Researcher: A tryptophan sits among charged side chains on the helical face of our target, a DUF309 domain-containing protein from Arcobacteraceae. The binder is a 64-residue minibinder.

Target: MDINLQLEEIILLLDQNKFVESHDIFEELWRKYKNNESTRKESFILKAFVNGSVSIELYKMQRFEHCSNVWNTYKKYEYLIDEIDSLNKKNYQKIKEIIYEKREKTIK

Starting binder: SERRREEIREIIERIIFLLRFLRFLLDDDDDDDDLDSSSDDAEIFRDALRVIEEELEELRRVMQ

A model of the two together, with the target as the first chain:
Amino acid sequence: MDINLQLEEIILLLDQNKFVESHDIFEELWRKYKNNESTRKESFILKAFVNGSVSIELYKMQRFEHCSNVWNTYKKYEYLIDEIDSLNKKNYQKIKEIIYEKREKTIK
Amino acid sequence: SERRREEIREIIERIIFLLRFLRFLLDDDDDDDDLDSSSDDAEIFRDALRVIEEELEELRRVMQ
């Protein structure tokens, strides 16, 4: 189950502001991880990233209350990145950095 | 015009993005979640659907 390559692809897409494409890959990985006990905890990290990406788009669309609700879901699960013992941890940390960077650029 | 065509494309991309998010929310609602006691997905779903409807109305206006 090699998702590090997919996470690296997501990182490139997010840097390019291709949130539709990155969302498709996040969703695919989430479905794969949520149904396996050994990866289920990480599926909540992937769920957070879906919500983080959507919240940025909602802000750009000036849907601020909806954006805030979706962002609350991101923040709810973000802490899991520091708790997991996973080969994917470095890539999760990088994705978190990009989401905050893109959010900062959007909000300003 | 090129500007109008770009506007249409951007609206369509936002609609597709939100539809994919709706699908994600539907699949999440079918999950029994050990780490999550969240019950707010229904409100987020309704908001996303409302935004999609509004984007479709905007698309119709731009295409006139």
């Amino acid at each position: 189950m090699d998702i590090n390559l997919q996470l690296e692809e997501i990182i490139l897409l997010l840097d390019q502001n291709k949130f539709v494409e990155s969302h498709d890959i996040f969703e695919e990985l989430w479905r794969k991880y949520k149904n396996n006990e050994s990866t289920r905890k990480e599926s909540f990290i992937l769920k957070a990233f879906v919500n983080g990406s959507v919240s940025i788009e909602l802000y750009k669309m000036q849907r601020f209350e909806h954006c805030s609700n979706v962002w609350n879901t991101y923040k709810k699960y973000e802490y899991l990145i520091d708790e997991i013992d996973s080969l994917n941890k470095k890539n999760y940390q990088k994705i978190k950095e990009i989401i905050y960077e893109k959010r900062e650029k959007t909000i300003k | 015009s090129e500007r109008r065509r770009e506007e249409i494309r951007e609206i369509i991309e936002r609609i597709i993005f939100l539809l994919r998010f709706l699908r994600f929310l539907l699949d999440d609602d079918d999950d029994d979640d050990d780490l999550d006691s969240s019950s707010d997905d229904a409100e987020i779903f309704r908001d996303a659907l409302r935004v999609i409807e509004e984007e479709l109305e905007e698309l119709r206006r731009v295409m006139q």

How do they meet?

Modeller: All structures and binding outcomes here are computed, with nothing measured in an assay. The binder's first helix lays Phe17, Phe21 and Phe24 along the target, from Val20 to that tryptophan, Trp30. An acidic loop leads into a second helix, which runs past target Lys76, Val70 and Arg63. Each candidate carries mutations made to the incumbent, the best binder so far.

Researcher: Does F17A with E55N bind less well than the starting design?

Modeller: Yes, less well in the prediction. Binder Phe17 lies against target Phe19, Val20, His23, Val54 and Glu57, whereas alanine only grazes Val20. On the second helix, Asn55 keeps little of the contact with target Met61. Lost burial probably explains the drop.

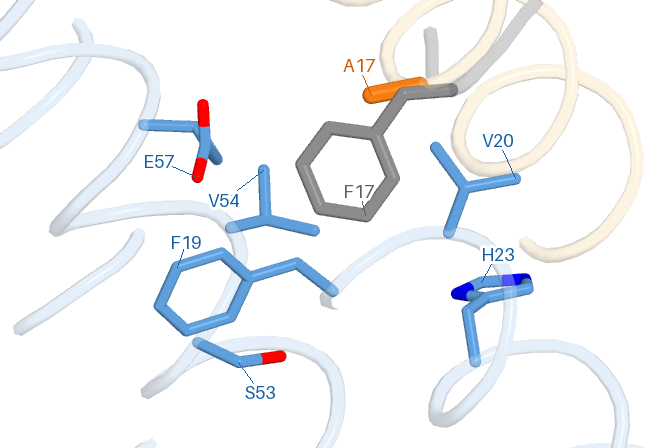
F17A near target Phe19, Val20, His23 and Val54, with the old side chain gray, the new one orange and target residues blue. Dashes in these pictures mark polar contacts in a single prediction; the text counts only contacts that most of the models share.

Researcher: Does D36Y with E55A lose affinity?

Modeller: Yes, predicted affinity is lost. Tyr36, early in the binder's second helix, still touches target Lys76 but cannot form aspartate's salt bridge. Ala55 also gives up target Met61, so either mutation could be responsible.

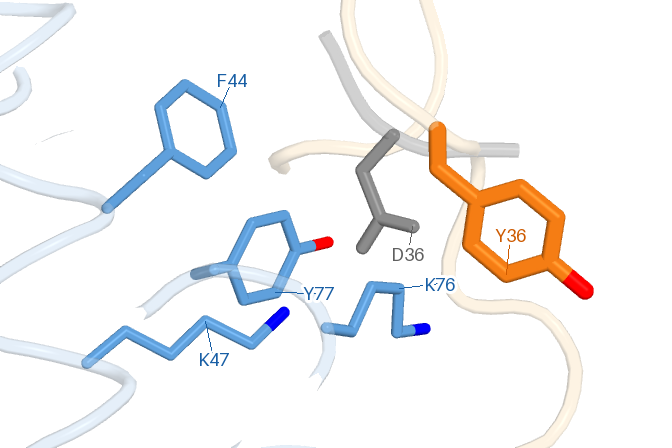
D36Y with target Phe44, Lys47, Lys76 and Tyr77.

Researcher: Would R20S with V51L bind better or worse?

Modeller: Better, by prediction, and it becomes the incumbent. On the first helix, Ser20 trades arginine's salt bridge with target Asp24 for a hydrogen bond to His23. On the second, the longer Leu51 reaches target His66 as well as Arg63. Binder Phe17 shifts from target Phe19 to Met61. The fit may be closer, though neither mutation can take sole credit.

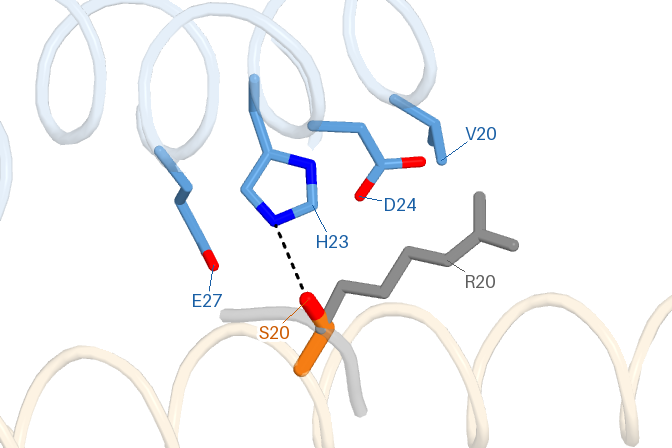
R20S with target Val20, His23, Asp24 and Glu27.

Researcher: Consider F17D with D40S. Does it raise, lower or preserve binding?

Modeller: It lowers predicted binding sharply, leaving no reliable placement for the binder. Aspartate at 17 would bring a negative charge to a largely nonpolar patch beside target Glu57. That seems the likelier cause, since binder Asp40 has no lasting partner in the incumbent.

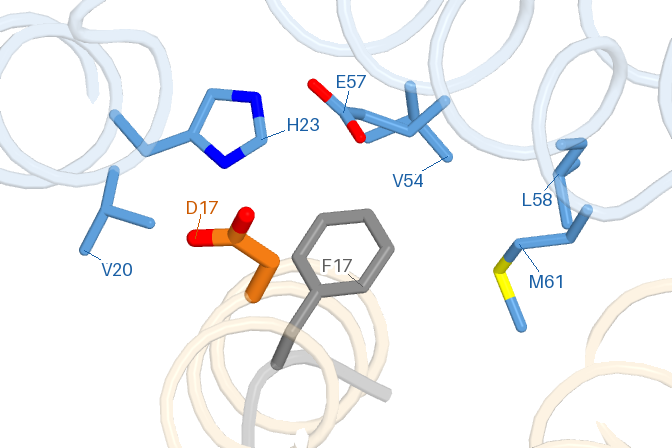
F17D with target Val20, His23, Val54, Glu57 and Met61.

Researcher: Evaluate the effect of L18F with F24N on affinity.

Modeller: Predicted affinity decreases greatly, and the binder's position becomes uncertain. Binder Phe24 nestles among target Glu27, Trp30, Lys47 and Val50, a space that small, polar asparagine would probably fill poorly. Binder Leu18 only brushes target Leu58 and Met61, but a ring there might add crowding.

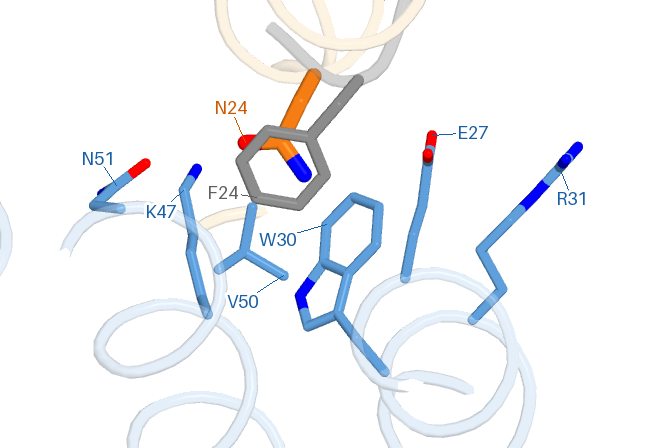
F24N with target Glu27, Trp30, Lys47 and Val50.

Researcher: Does F17H with D32W bind less well than the incumbent?

Modeller: Yes, far less well in the model. His17 touches target Phe19 but loses His23 and Met61, and its smaller, more polar ring may suit the valines poorly. In the binder's loop, Trp32 finds new contacts with target Lys41 and Phe44, yet the candidate still falls behind.

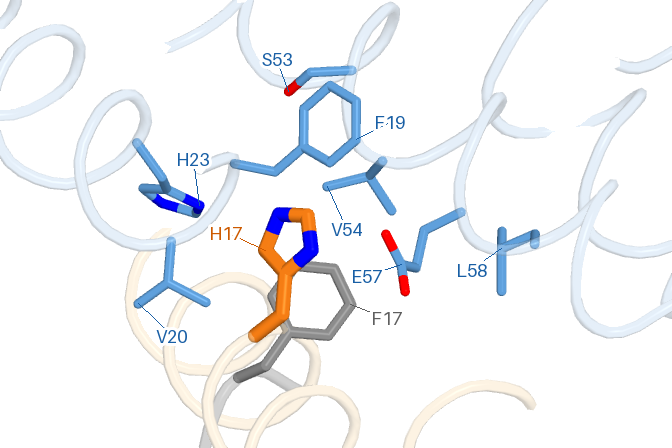
F17H with target Phe19, Val20, His23, Val54 and Glu57.

Researcher: Does L51W with E55R lose affinity?

Modeller: Yes, it is predicted to. Despite its size, Trp51 keeps target Arg63 but loses His66. Arg55 replaces a glutamate that now forms a salt bridge with Arg63, and it finds no partner. Positive charge presumably suits that neighbourhood poorly.

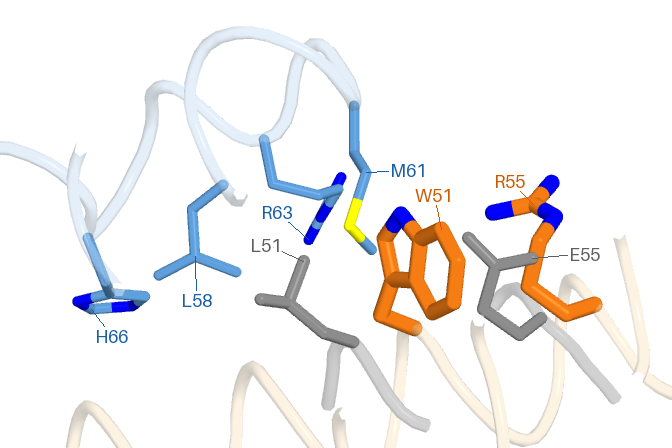
L51W and E55R with target Leu58, Met61, Arg63 and His66.

Researcher: Would S20N with F24M bind better or worse?

Modeller: Much worse, as modelled. Asn20 hydrogen-bonds to target Asp24 instead of His23. Met24 retains target Trp30, Lys47 and Val50 but loses Glu27, while binder Phe17 slips off Met61. A flexible chain may be a poor substitute for a flat ring.

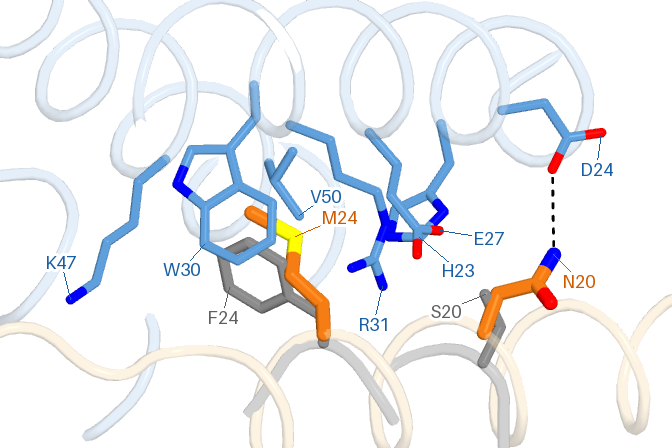
F24M and S20N with target His23, Asp24, Glu27, Trp30 and Lys47.

Researcher: Consider F17Y with D33S. What happens to binding?

Modeller: Predicted binding falls. Tyr17 keeps most of the ring contacts and hydrogen-bonds to the target backbone at Ser53 and Val54, but loses Met61. Ser33 gives up the loop's contact with target Phe44, and the bonds from binder Ser20 and Glu55 disappear. New hydrogen bonds apparently do not repay those losses.

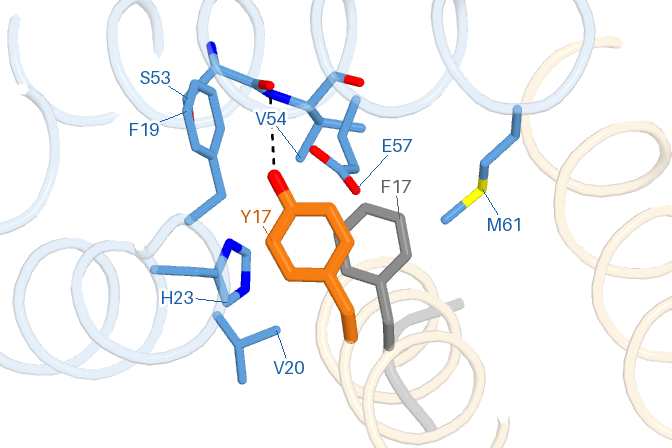
F17Y with target Phe19, His23, Ser53, Val54 and Met61.

Researcher: Evaluate F21L with F24L.

Modeller: Expected affinity decreases steeply, with no dependable bound arrangement. Binder Phe21 spans target Val54 and Val70, a helical turn from Phe24. Leucines keep the nonpolar character, so the loss of size and flat shape is a plausible cause.

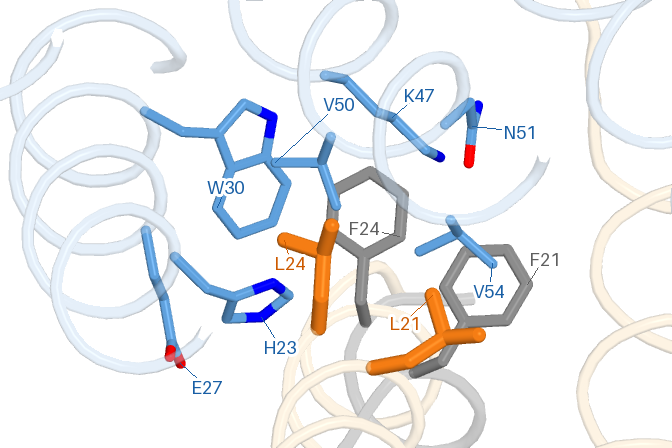
F24L and F21L with target Trp30, Lys47, Val50 and Val54.

Researcher: Does F24I with D36S bind less well than the incumbent?

Modeller: Yes, the prediction is far weaker. Branched Ile24 touches target His23 and loses Lys47. Ser36 drops a backbone hydrogen bond to target Lys76. Binder Phe17 also loses Met61 and Ser20 its bond to His23, suggesting that the first helix sits differently.

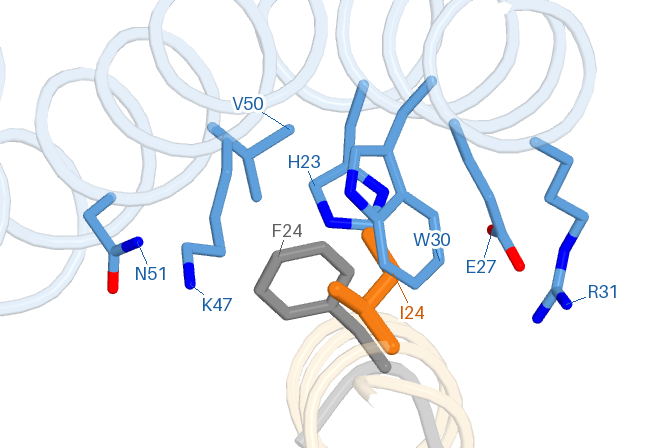
F24I with target His23, Glu27, Trp30, Lys47 and Val50.

Researcher: Does F24L with E43P lose affinity?

Modeller: Yes, computed affinity drops. Leu24 holds target Glu27, Trp30 and Val50 but misses Lys47, and binder Phe17 and Ser20 suffer the same losses. Pro43, like the glutamate before it, only skims target Asn69, though proline could strain the second helix.

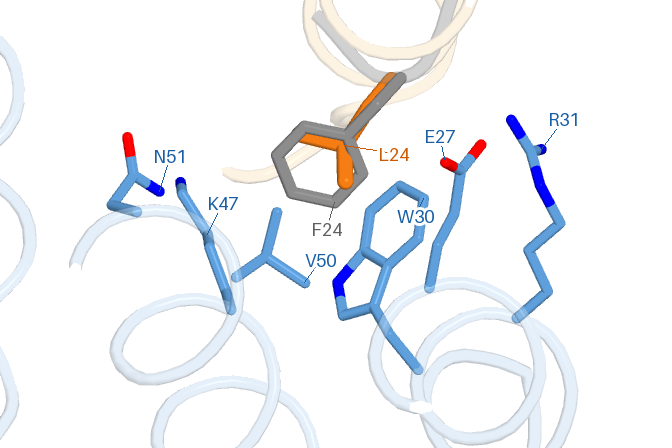
F24L with target Glu27, Trp30, Lys47 and Val50.

Researcher: Would I44A with E55A bind better or worse?

Modeller: Far worse, according to the model. Binder Ile44 rests against target Asn69 and Val70, which alanine cannot reach, and Ala55 forfeits the salt bridge to target Arg63. Together they probably loosen the second helix's hold.

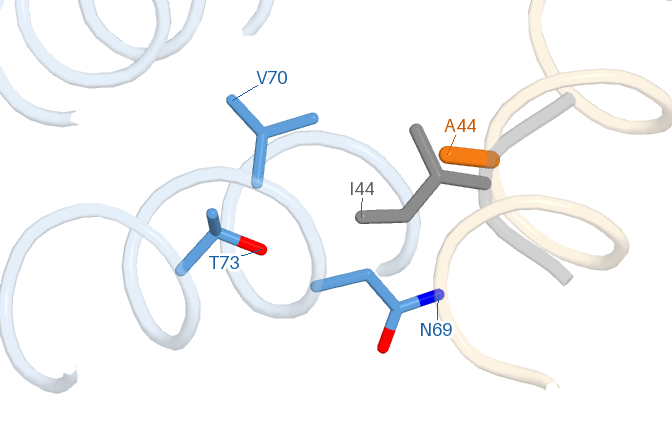
I44A with target Asn69, Val70 and Thr73.

Researcher: Consider I44L with D47G. Does it raise, lower or preserve binding?

Modeller: It raises predicted binding, making this the incumbent. Leu44 keeps target Asn69 and Val70, while Gly47 sheds an aspartate that only grazed His66 and Asn69. Binder Leu35 gains a backbone hydrogen bond to target Tyr77. The helix may settle more comfortably, but the mutations' contributions cannot be separated.

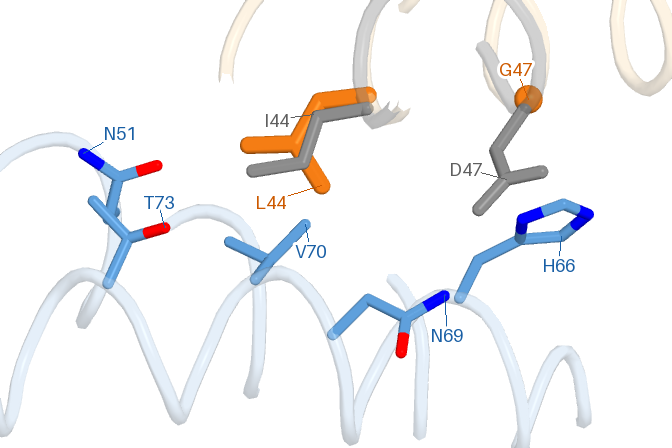
I44L and D47G with target His66, Asn69, Val70 and Thr73.

Researcher: Evaluate F17N with D40N.

Modeller: Predicted affinity decreases drastically, and the model cannot place the binder with confidence. Asn17 is neutral but still too small and polar, presumably, for the patch around target Val20 and Val54. Binder Asp40 now pairs with target Lys76, a salt bridge asparagine cannot make.

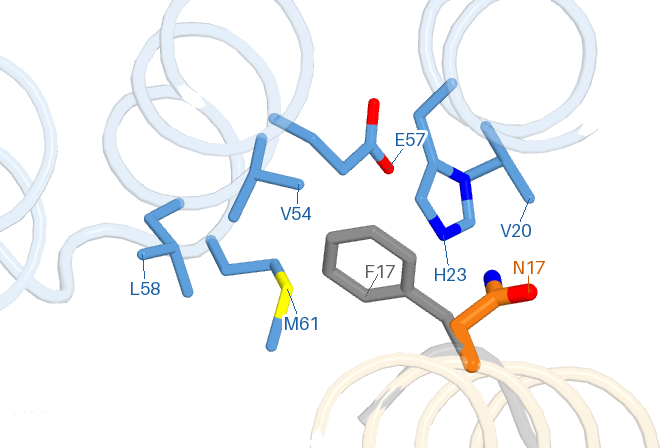
F17N, laid onto the earlier design's pose, with target Val20, His23, Val54 and Met61.

Researcher: Does D29M with S38Y bind less well than the incumbent?

Modeller: No, it is predicted to bind better and takes over. Asp29, ending the binder's first helix, only brushed target Lys34, and neither Met29 nor Tyr38, in the second helix, stays in contact with the target. Instead, binder Asp31 gains a salt bridge to target Arg40, and Asp34 meets Phe44 and Lys47, while Leu35 loses its contacts. The benefit may come indirectly from a rearranged loop.

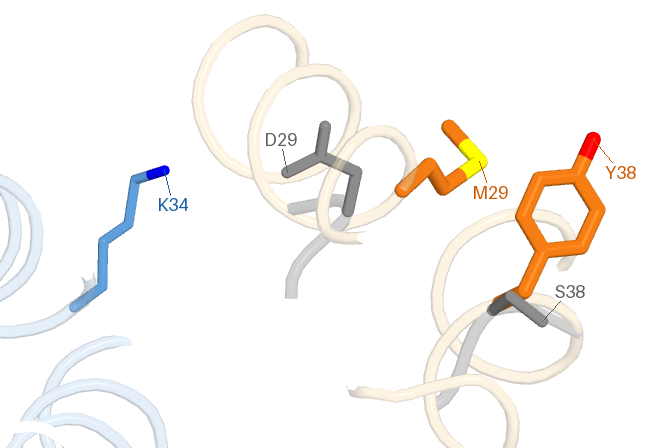
D29M and S38Y with target Lys34.

Researcher: Does D31S with A48I lose affinity?

Modeller: No, predicted affinity is preserved, and the incumbent stays. Ser31 drops the salt bridge to target Arg40, and binder Asp34 loses its partners too. Ile48, in the second helix, only skims target Leu58 and His66. Binder Phe21 gains target Val50 and Asn51, which may compensate.

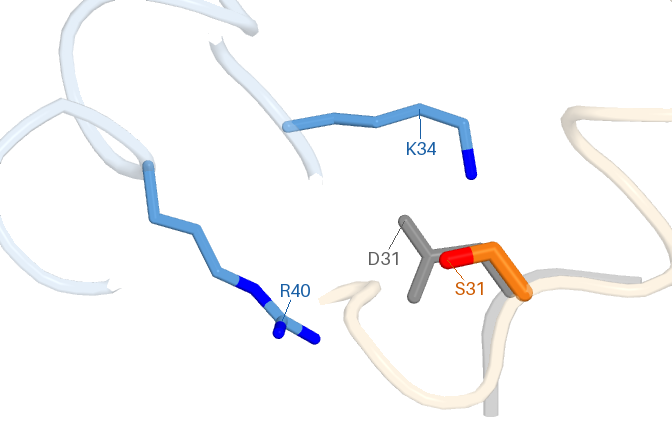
D31S with target Lys34 and Arg40.

Researcher: Would L22M with D31S bind better or worse?

Modeller: Neither; the prediction is about the same, so the incumbent remains. Position 22 on the first helix stays clear of the target with either side chain. The same loop contacts go, but binder Asp33 takes over target Arg40, suggesting that neighbouring aspartates can substitute for one another.

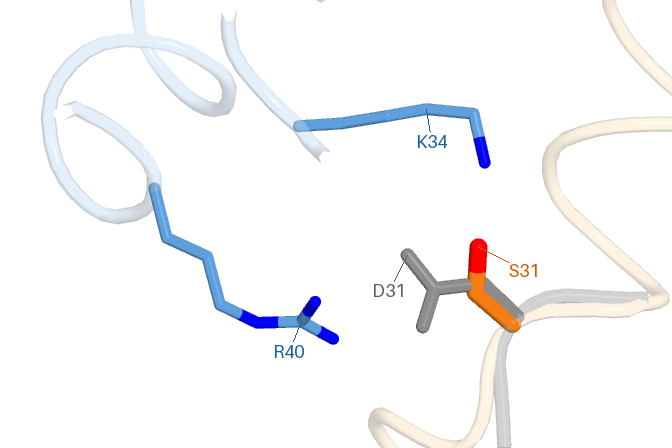
D31S beside target Lys34 and Arg40.

Researcher: Which design is best overall?

Modeller: The one carrying R20S, V51L, I44L, D47G, D29M and S38Y. It is predicted to bind far better than the start, with a confidently modelled interface.

Final binder: SERRREEIREIIERIIFLLSFLRFLLDDMDDDDDLDSYSDDAELFRGALRLIEEELEELRRVMQ

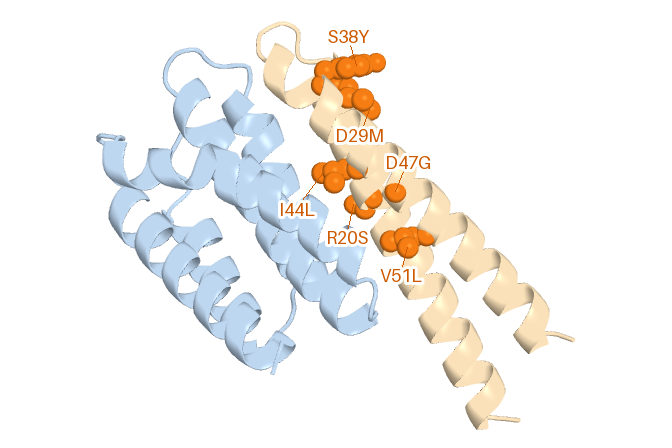
The final complex, with the target pale blue, the binder pale orange and side chains that differ from the start as orange spheres.

Researcher: What does this target want from a binder?

Modeller: Mutations always come in pairs here, so individual roles are inferred. The predictions favor phenylalanines along the first helix: Phe17 over target Val20, His23, Val54 and Met61, Phe21 across Val54 and Val70, and Phe24 against Trp30, Lys47 and Val50. Every candidate replacing one fares worse, even with tyrosine or leucine. Serine at binder position 20 fits between these rings, bonding to target His23 and Glu27.

On the second helix, they favor leucine at 44 against target Asn69 and Val70, glycine at 47 beside His66, and leucine at 51 against Arg63 and His66. Around this core, acidic binder residues meet the target's positive charges: Asp27 with Arg31, Asp28 with Lys47, Asp40 with Lys76, and Glu54 and Glu55 with Arg63. The loop's particular salt bridges appear more dispensable.

The predictions argue against small or polar replacements for the rings, especially at 17 and 24, against trimming position 44 to alanine, and against removing or reversing the charge at 55.